The target was glutaredoxin.

Target sequence: MNEPAQARVRLYSRPGCHLCDEARVVVEGVCAELGERYDEVDIDGDPELTHRFGEEIPVTFVDGRQHDYWRVDADRLRRALAR

Starting minibinder sequence: SPEARRTIAFLERAIESEDAEELLESAQVLLSLVDTLEDALEAGEGGDPGEIRGNLAYLEEMSREFRERIKAAMRAQ

The two are predicted to dock like this:
């Protein structure tokens, strides 16, 4: 019996955000390559997330640690997930 | 390390840019250097640990400054 795997990568984003679309492509590709999962949180539904991240989205977390702002570097993400 | 010092000097010049793209690219260079220094500190390599920790603290402050500059540049465009 397997418990659902928690996503190691979290992407905070907003609809209509070009940088978010670009970051998603990178996150999706690296996660698929390494057999990892990601989830995505739309910050517009949460005033506290909007206050915290709204000018810096997309924001990427890996294993609960803040990883990248605005852009995602595929090589840096691979290194973080290899840990 | 001489390489870390050269990269820091580059970042000190790059942070003066008014171009959001240049700032974003340079911030990625900064984050890569942080990764490298953290790896070195953890491995017990790369020279004096006190110097490495000092460079990391400085880069953390510069990272915050880059983020503010990027936001300002984006608002101007």
């Amino acid at each position: 019996m397997n418990e659902p795997a928690q996503a190691r990568v979290r992407l905070y984003s907003r609809p209509g955000c070009h940088l978010c679309d670009e970051a998603r492509v990178v996150v999706e590709g690296v996660c698929a390559e390494l057999g990892e999962r990601y989830d995505e949180v739309d910050i517009d539904g949460d005033p506290e997330l909007t206050h915290r991240f709204g000018e810096e989205i997309p924001v990427t977390f890996v294993d609960g640690r803040q990883h990248d702002y605005w852009r995602v570097d595929a090589d840096r993400l691979r290194r973080a997930l290899a840990r | 390390s001489p390489e870390a010092r050269r990269t820091i000097a580059f970042l000190e010049r790059a942070i003066e840019s008014e171009d959001a793209e240049e700032l974003l690219e340079s911030a990625q260079v900064l984050l890569s250097l942080v990764d490298t220094l953290e790896d070195a500190l953890e491995a017990g390599e790369g020279g004096d640990p006190g110097e490495i920790r000092g460079n990391l603290a400085y880069l953390e402050e510069m990272s915050r400054e880059f983020r503010e500059r990027i936001k300002a540049a984006m608002r101007a465009q």

All structures and binding effects described here were computed, and none were measured.

The first variant was Gln28→Asn + Glu38→Asp + Ile70→Trp. Binder Gln28 had hydrogen-bonded to target Asp68, Glu38 had formed a salt bridge with target Arg65, and Ile70 had rested against target Trp70. The combination was predicted to impair binding severely. No reliable bound structure emerged, so crowding from the bulky new tryptophan was only one possible cause.

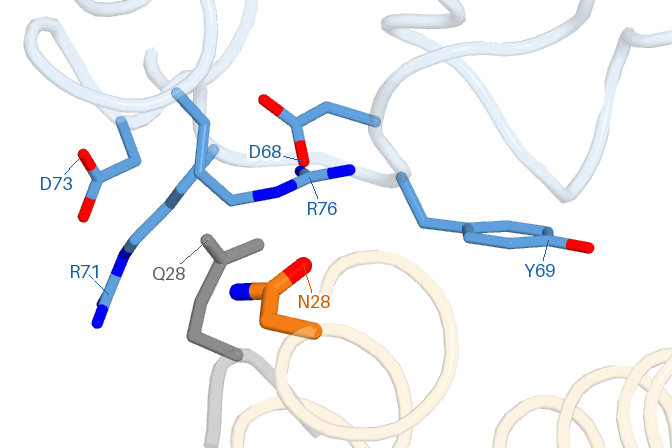
Gln28→Asn is shown with the old side chain in gray, the new one in orange, and target residues including Asp68 and Arg71 in blue. Dashes in these pictures mark polar contacts in a single prediction; a bond that most other predictions lack is treated as absent in the text.

Lys71→Ala, also made on the starting design, trimmed a lysine that lay against target Glu55, Glu56 and Trp70 and formed a salt bridge with Glu56. Computed binding went down. Alanine only grazed Glu55 and Trp70, suggesting that this acidic and aromatic patch suited lysine's long hydrocarbon stem and positive tip.

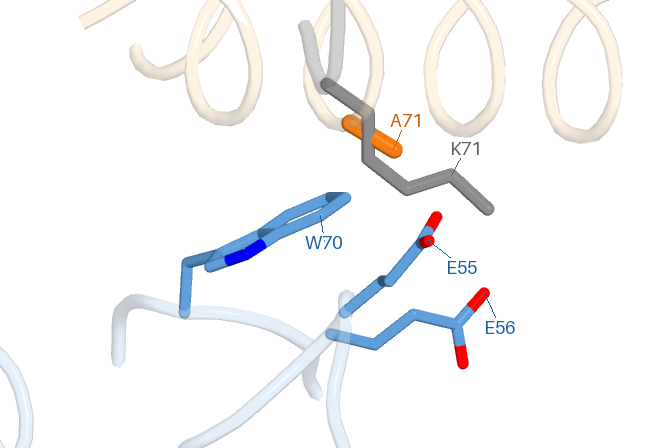
Lys71→Ala is shown with target Glu55, Glu56 and Trp70.

Gln28→Phe + Lys71→Gln + Arg75→Lys changed that lysine again, along with the binder's hydrogen-bond partner for target Asp68 and its salt-bridge partner for target Glu55. This was expected to be a weaker binder. Phe28 lay against target Asp68 and Arg71, Gln71 kept only target Trp70, and Lys75 hardly reached Glu55. Lost charge pairing was a plausible cause.

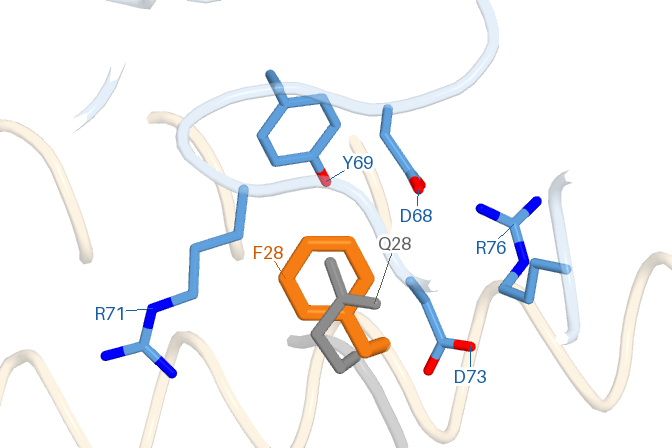
Gln28→Phe is shown near target Asp68, Tyr69 and Arg71.

Gln28→Ser + Asp35→Trp replaced the hydrogen-bond partner of target Asp68 and a salt-bridge partner of target Arg76. The pair was predicted to diminish binding. Binder Ser28 and Ser32 now hydrogen-bonded to Arg76, while Trp35 met target His67, Ala80 and Arg83. The added contacts apparently did not repay the loss of the original polar pairings.

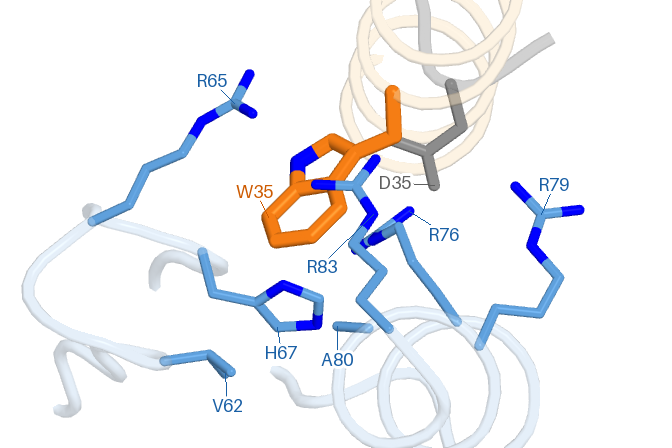
Asp35→Trp is shown among target His67, Arg76, Ala80 and Arg83.

Ser32→Lys lengthened a residue on binder helix 2 that had only brushed target Arg76. It was predicted to improve binding and became the running best. Lysine lay along Arg76 and reached target Asp73, forming a salt bridge that probably explained the gain. Binder Ser63 also acquired a hydrogen bond to target Tyr69, while binder Glu38 lost its bridge to target Arg65.

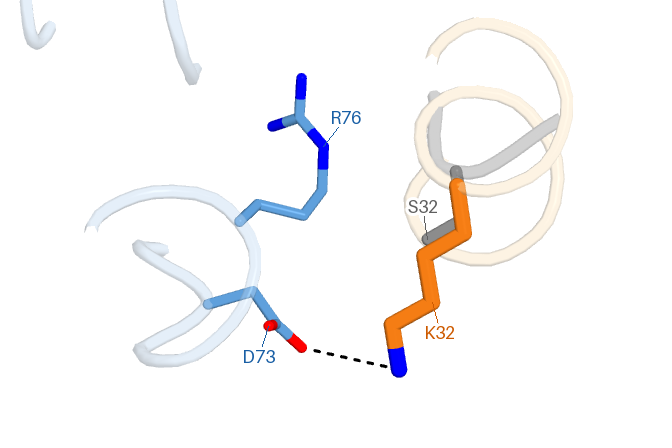
Ser32→Lys is shown with target Asp73 and Arg76.

Next came Asp35→Gln + Arg75→Lys. In the running best, Asp35 paired with target Arg76 and Arg79, and Arg75 with target Glu55. Computed binding fell. Lys75 kept its salt bridge, whereas Gln35 offered only packing and a hydrogen bond to the Arg76 backbone, making the lost negative charge the likelier cause.

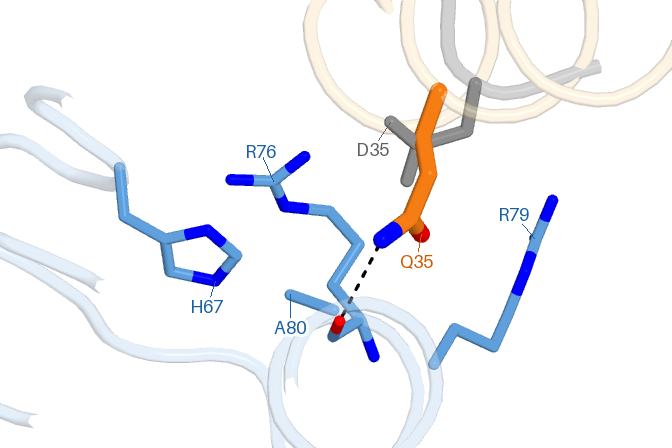
Asp35→Gln is shown near target Arg76 and Arg79.

Leu31→Met + Glu42→Trp + Arg67→Lys involved both helices 2 and 3. Leu31 had touched target Arg76, Glu42 had paired with target Arg83, and Arg67 had bridged to target Glu56 while lying on target Tyr69 and Trp70. A weaker binder was expected. Met31 and Lys67 kept similar contacts, but Trp42 found no lasting partner and binder Gln28 lost its hydrogen bond. No single mutation could be blamed.

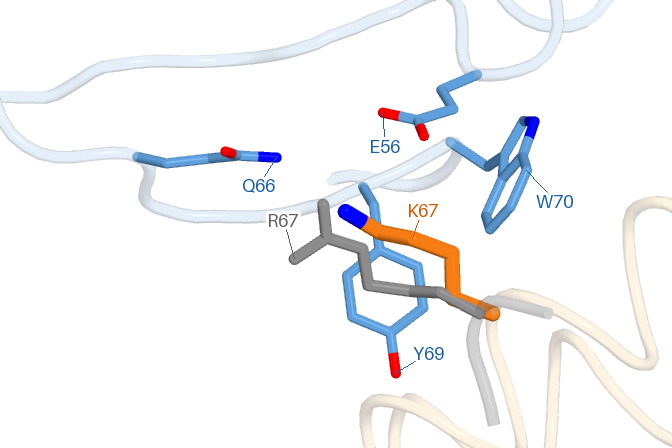
Arg67→Lys is shown with target Glu56, Tyr69 and Trp70.

Ser63→Asn altered the helix 3 serine that hydrogen-bonded to target Tyr69. Computed binding was essentially unchanged, and the serine stayed. Asparagine preserved the bond and added some packing against the ring, which seemed to count for little.

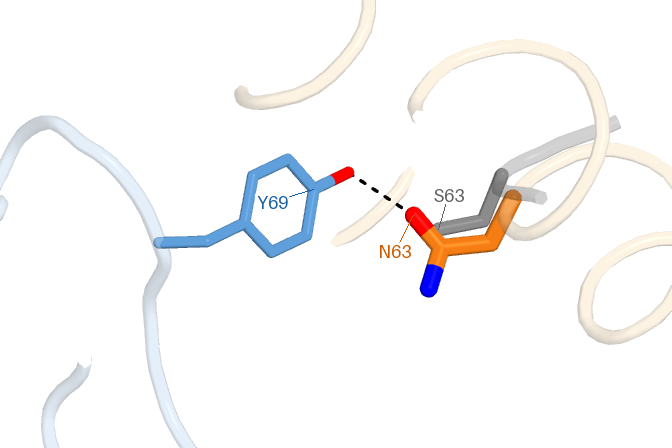
Ser63→Asn is shown beside target Tyr69.

Glu18→Arg + Ala27→Leu + Glu42→Asp changed a loop residue with no stable target contact, an alanine that skimmed target Tyr69, and a salt-bridge partner of target Arg83. Together they were predicted to boost binding, and all were carried forward. Leu27 settled against target Trp70, while Arg18 and Asp42 made no persistent contact. Binder Arg67 also took over from Ser63 in hydrogen-bonding to Tyr69. The new hydrophobic packing was the most visible explanation, although it was not tested alone.

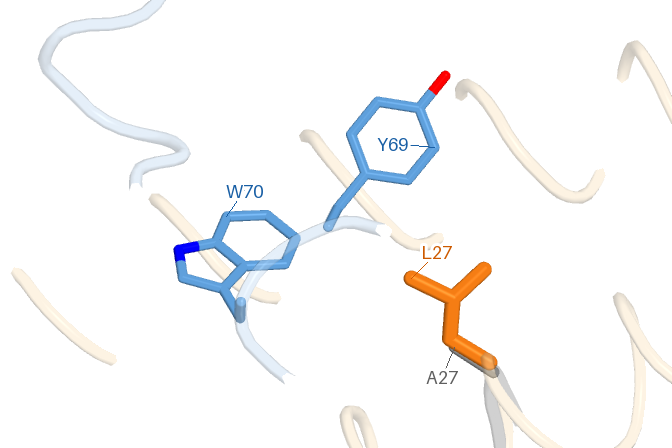
Ala27→Leu is shown with target Tyr69 and Trp70.

Leu24→Ile + Asp42→Glu reshaped a side chain lying on target Trp70 and Arg71 and returned the unengaged aspartate to glutamate. Computed binding went up, making this the running best. Ile24 kept the same partners and Glu42 regained target Arg83, although binder Gln28 lost its hydrogen bond and Lys71 its salt bridge. Glutamate's longer reach, isoleucine's shape, or both may have helped.

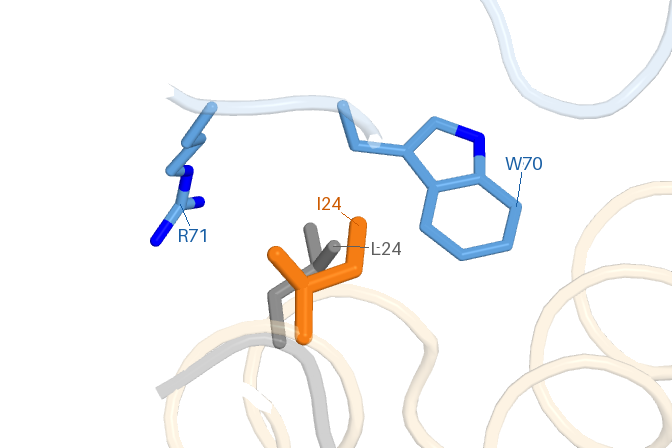
Leu24→Ile is shown against target Trp70 and Arg71.

In Glu38→Asp + Asp39→Arg + Glu42→Trp, the old Glu38 had no steady partner, Asp39 had paired with target Arg79 and Arg83, and Glu42 with Arg83. The variant was predicted to impair binding. Neither Asp38 nor Trp42 engaged the target, and Arg39 put a positive charge beside Arg79, probably turning attraction into repulsion.

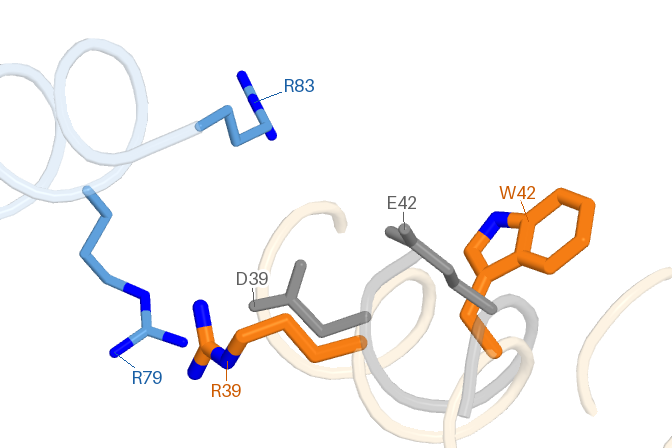
Asp39→Arg + Glu42→Trp is shown with target Arg79 and Arg83.

Glu21→Tyr + Arg67→Val replaced a glutamate that grazed target Arg71 and the arginine that engaged target Glu56, Tyr69 and Trp70. Computed binding dropped. Tyr21 scarcely reached target Leu19. Val67 still touched both rings but could supply neither the salt bridge nor the hydrogen bond, suggesting that packing alone was insufficient there.

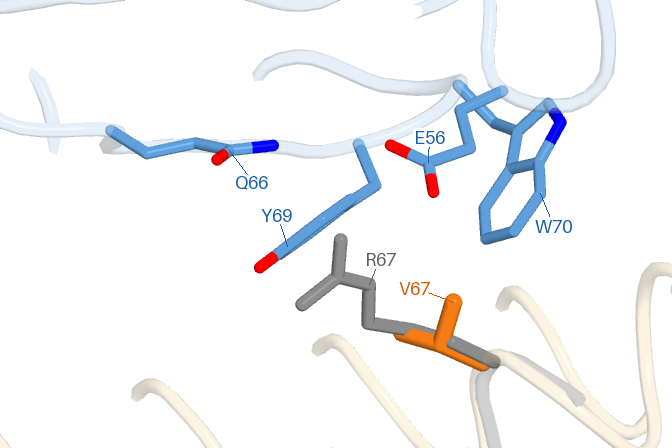
Arg67→Val is shown near target Glu56, Tyr69 and Trp70.

Lys32→Asp reversed the charge of the residue that paired with target Asp73 and lay along target Arg76. The mutation was predicted to diminish binding. Aspartate formed salt bridges with target Arg76 and Arg79, but Asp73 lost its partner and the packing of binder Gln28, Leu31 and Asp35 shifted. Salt bridges were apparently not interchangeable, perhaps because other binder acids already served those arginines.

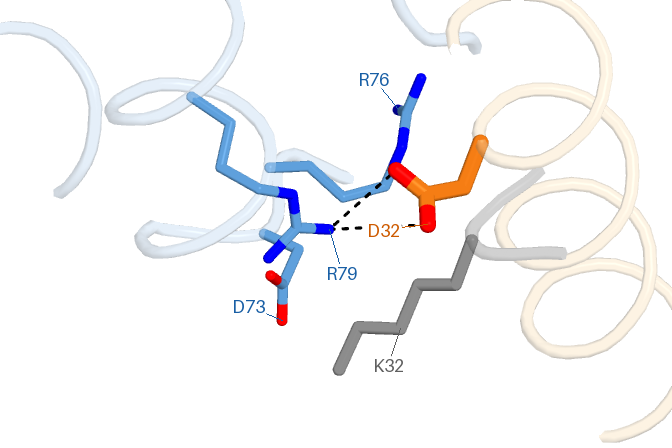
Lys32→Asp is shown with target Asp73, Arg76 and Arg79.

Leu27→Arg + Leu31→Phe exchanged the leucines resting on target Trp70 and Arg76, respectively. This was expected to be a much weaker binder. Arg27 hydrogen-bonded to target Tyr69 instead of covering Trp70, and Phe31 touched target Asp68 and Arg76. Binder Asp39 and Glu42 both lost target Arg83, so the larger side chains may have displaced helix 2.

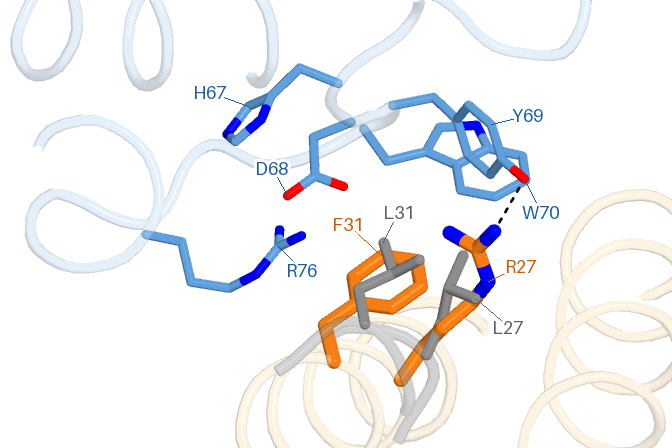
Leu27→Arg + Leu31→Phe is shown among target Asp68, Tyr69, Trp70 and Arg76.

Ile24→Met put a more flexible chain at the position touching target Trp70 and Arg71. Predicted binding hardly moved, and isoleucine was retained. Methionine kept those contacts and also reached target Leu19, suggesting that the site tolerated different aliphatic shapes.

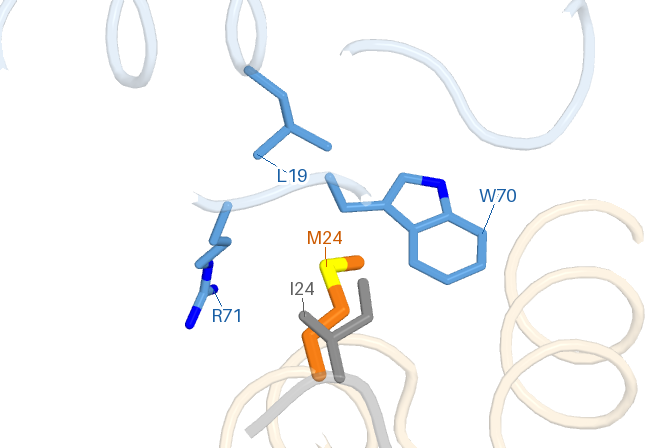
Ile24→Met is shown with target Leu19, Trp70 and Arg71.

Glu25→Asp shortened an acid paired with target Arg71. Computed binding stayed about level, leaving the running best unchanged. Aspartate made the same salt bridge, so the extra length seemed unnecessary.

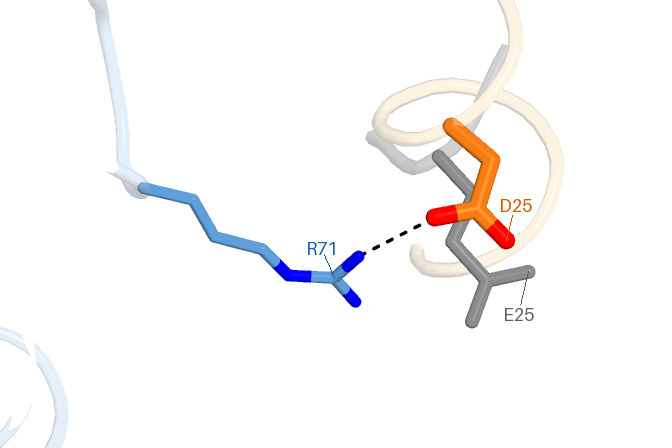
Glu25→Asp is shown beside target Arg71.

Glu42→Trp + Arg67→Trp + Lys71→His replaced charged side chains with rings. Glu42 had paired with target Arg83, Arg67 had engaged target Glu56, Tyr69 and Trp70, and Lys71 had lain on target Glu55 and Trp70. Computed binding fell sharply. The complex could not be modelled with confidence, leaving lost charge pairing and added bulk as untested explanations.

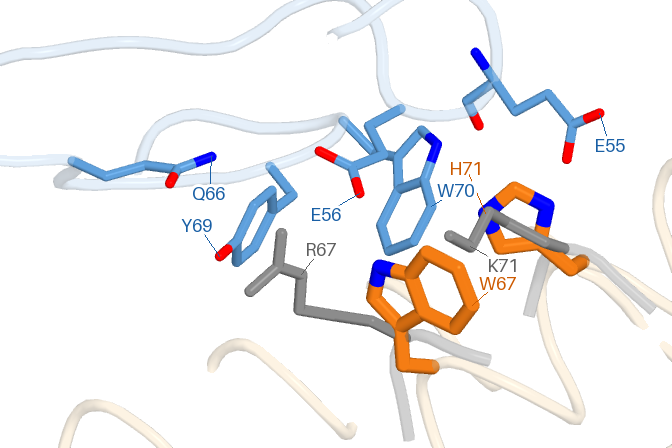
Arg67→Trp + Lys71→His is shown with target Glu55, Glu56, Tyr69 and Trp70.

Thr36→Asp added an acid where threonine had made no stable target contact. It was predicted to leave binding about the same and was not kept. Asp36 paired with target Arg79, but binder Lys32 now sat near that same positive charge and binder Glu42 lost target Arg83. These effects may have cancelled out.

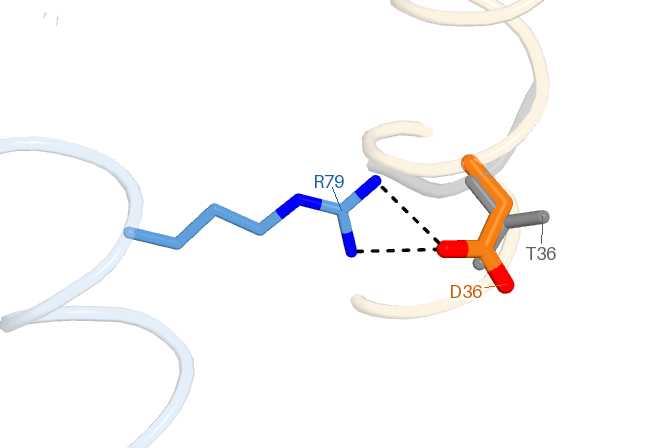
Thr36→Asp is shown beside target Arg79.

Asp35→Leu + Arg67→Tyr + Ile70→Ser removed the acid contacting target Arg76 and Arg79, the arginine spanning target Glu56, Tyr69 and Trp70, and an isoleucine resting on Trp70. The set was predicted to diminish binding greatly. No dependable bound arrangement was found, though losing salt bridges and hydrophobic cover together was a plausible cause.

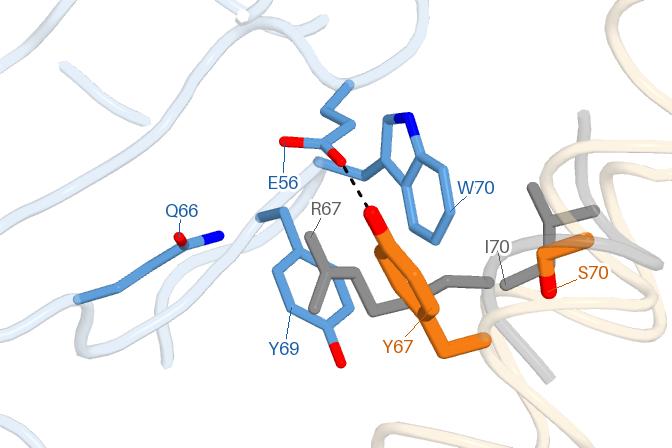
Arg67→Tyr + Ile70→Ser is shown near target Glu56, Tyr69 and Trp70.

The best design overall carried Glu18→Arg + Leu24→Ile + Ala27→Leu + Ser32→Lys, with position 42 back at its original glutamate. It was expected to be a far stronger binder than the starting design, and its interface was modelled with confidence.

Final sequence: SPEARRTIAFLERAIESRDAEELIESLQVLLKLVDTLEDALEAGEGGDPGEIRGNLAYLEEMSREFRERIKAAMRAQ

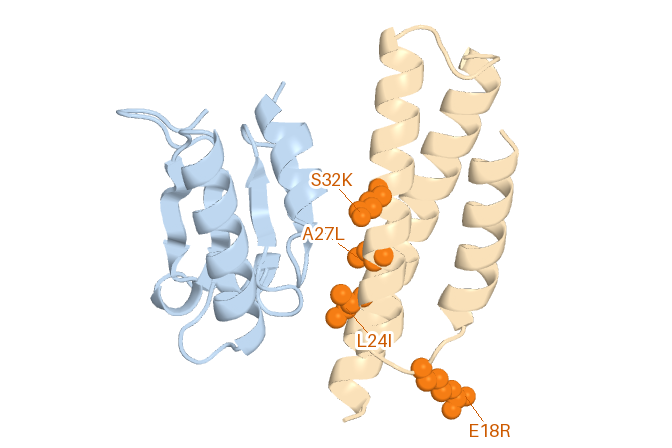
The whole final complex is shown with the target in pale blue, the binder in pale orange, and side chains that differ from the start as orange spheres.

For this target, the predictions favored hydrophobic cover for target Trp70, surrounded by matched charges. Binder Ile24, Leu27, Ile70 and Met74 supplied the cover, with methionine also tolerated at 24. On helix 3, long positive side chains were preferred: Arg67 to engage target Glu56, Tyr69 and Trp70, Lys71 to lie along target Glu55 and Trp70, and Arg75 to pair with Glu55.

Along helix 2, the predictions favored an acid at 25 and glutamine at 28 beside target Arg71, leucine at 31 against target Arg76, and lysine at 32 to reach target Asp73. Acids at 35, 39 and 42 matched target Arg76, Arg79 and Arg83, with the bridge from 42 appearing the most dispensable. The clearest things to avoid were trimming binder Lys71 to alanine and reversing the charge of binder Lys32. Variants that removed the acids at 35 or 39, replaced Arg67 or Ile70, or enlarged both 27 and 31 also had lower computed binding, although those mutations were only tested in combinations.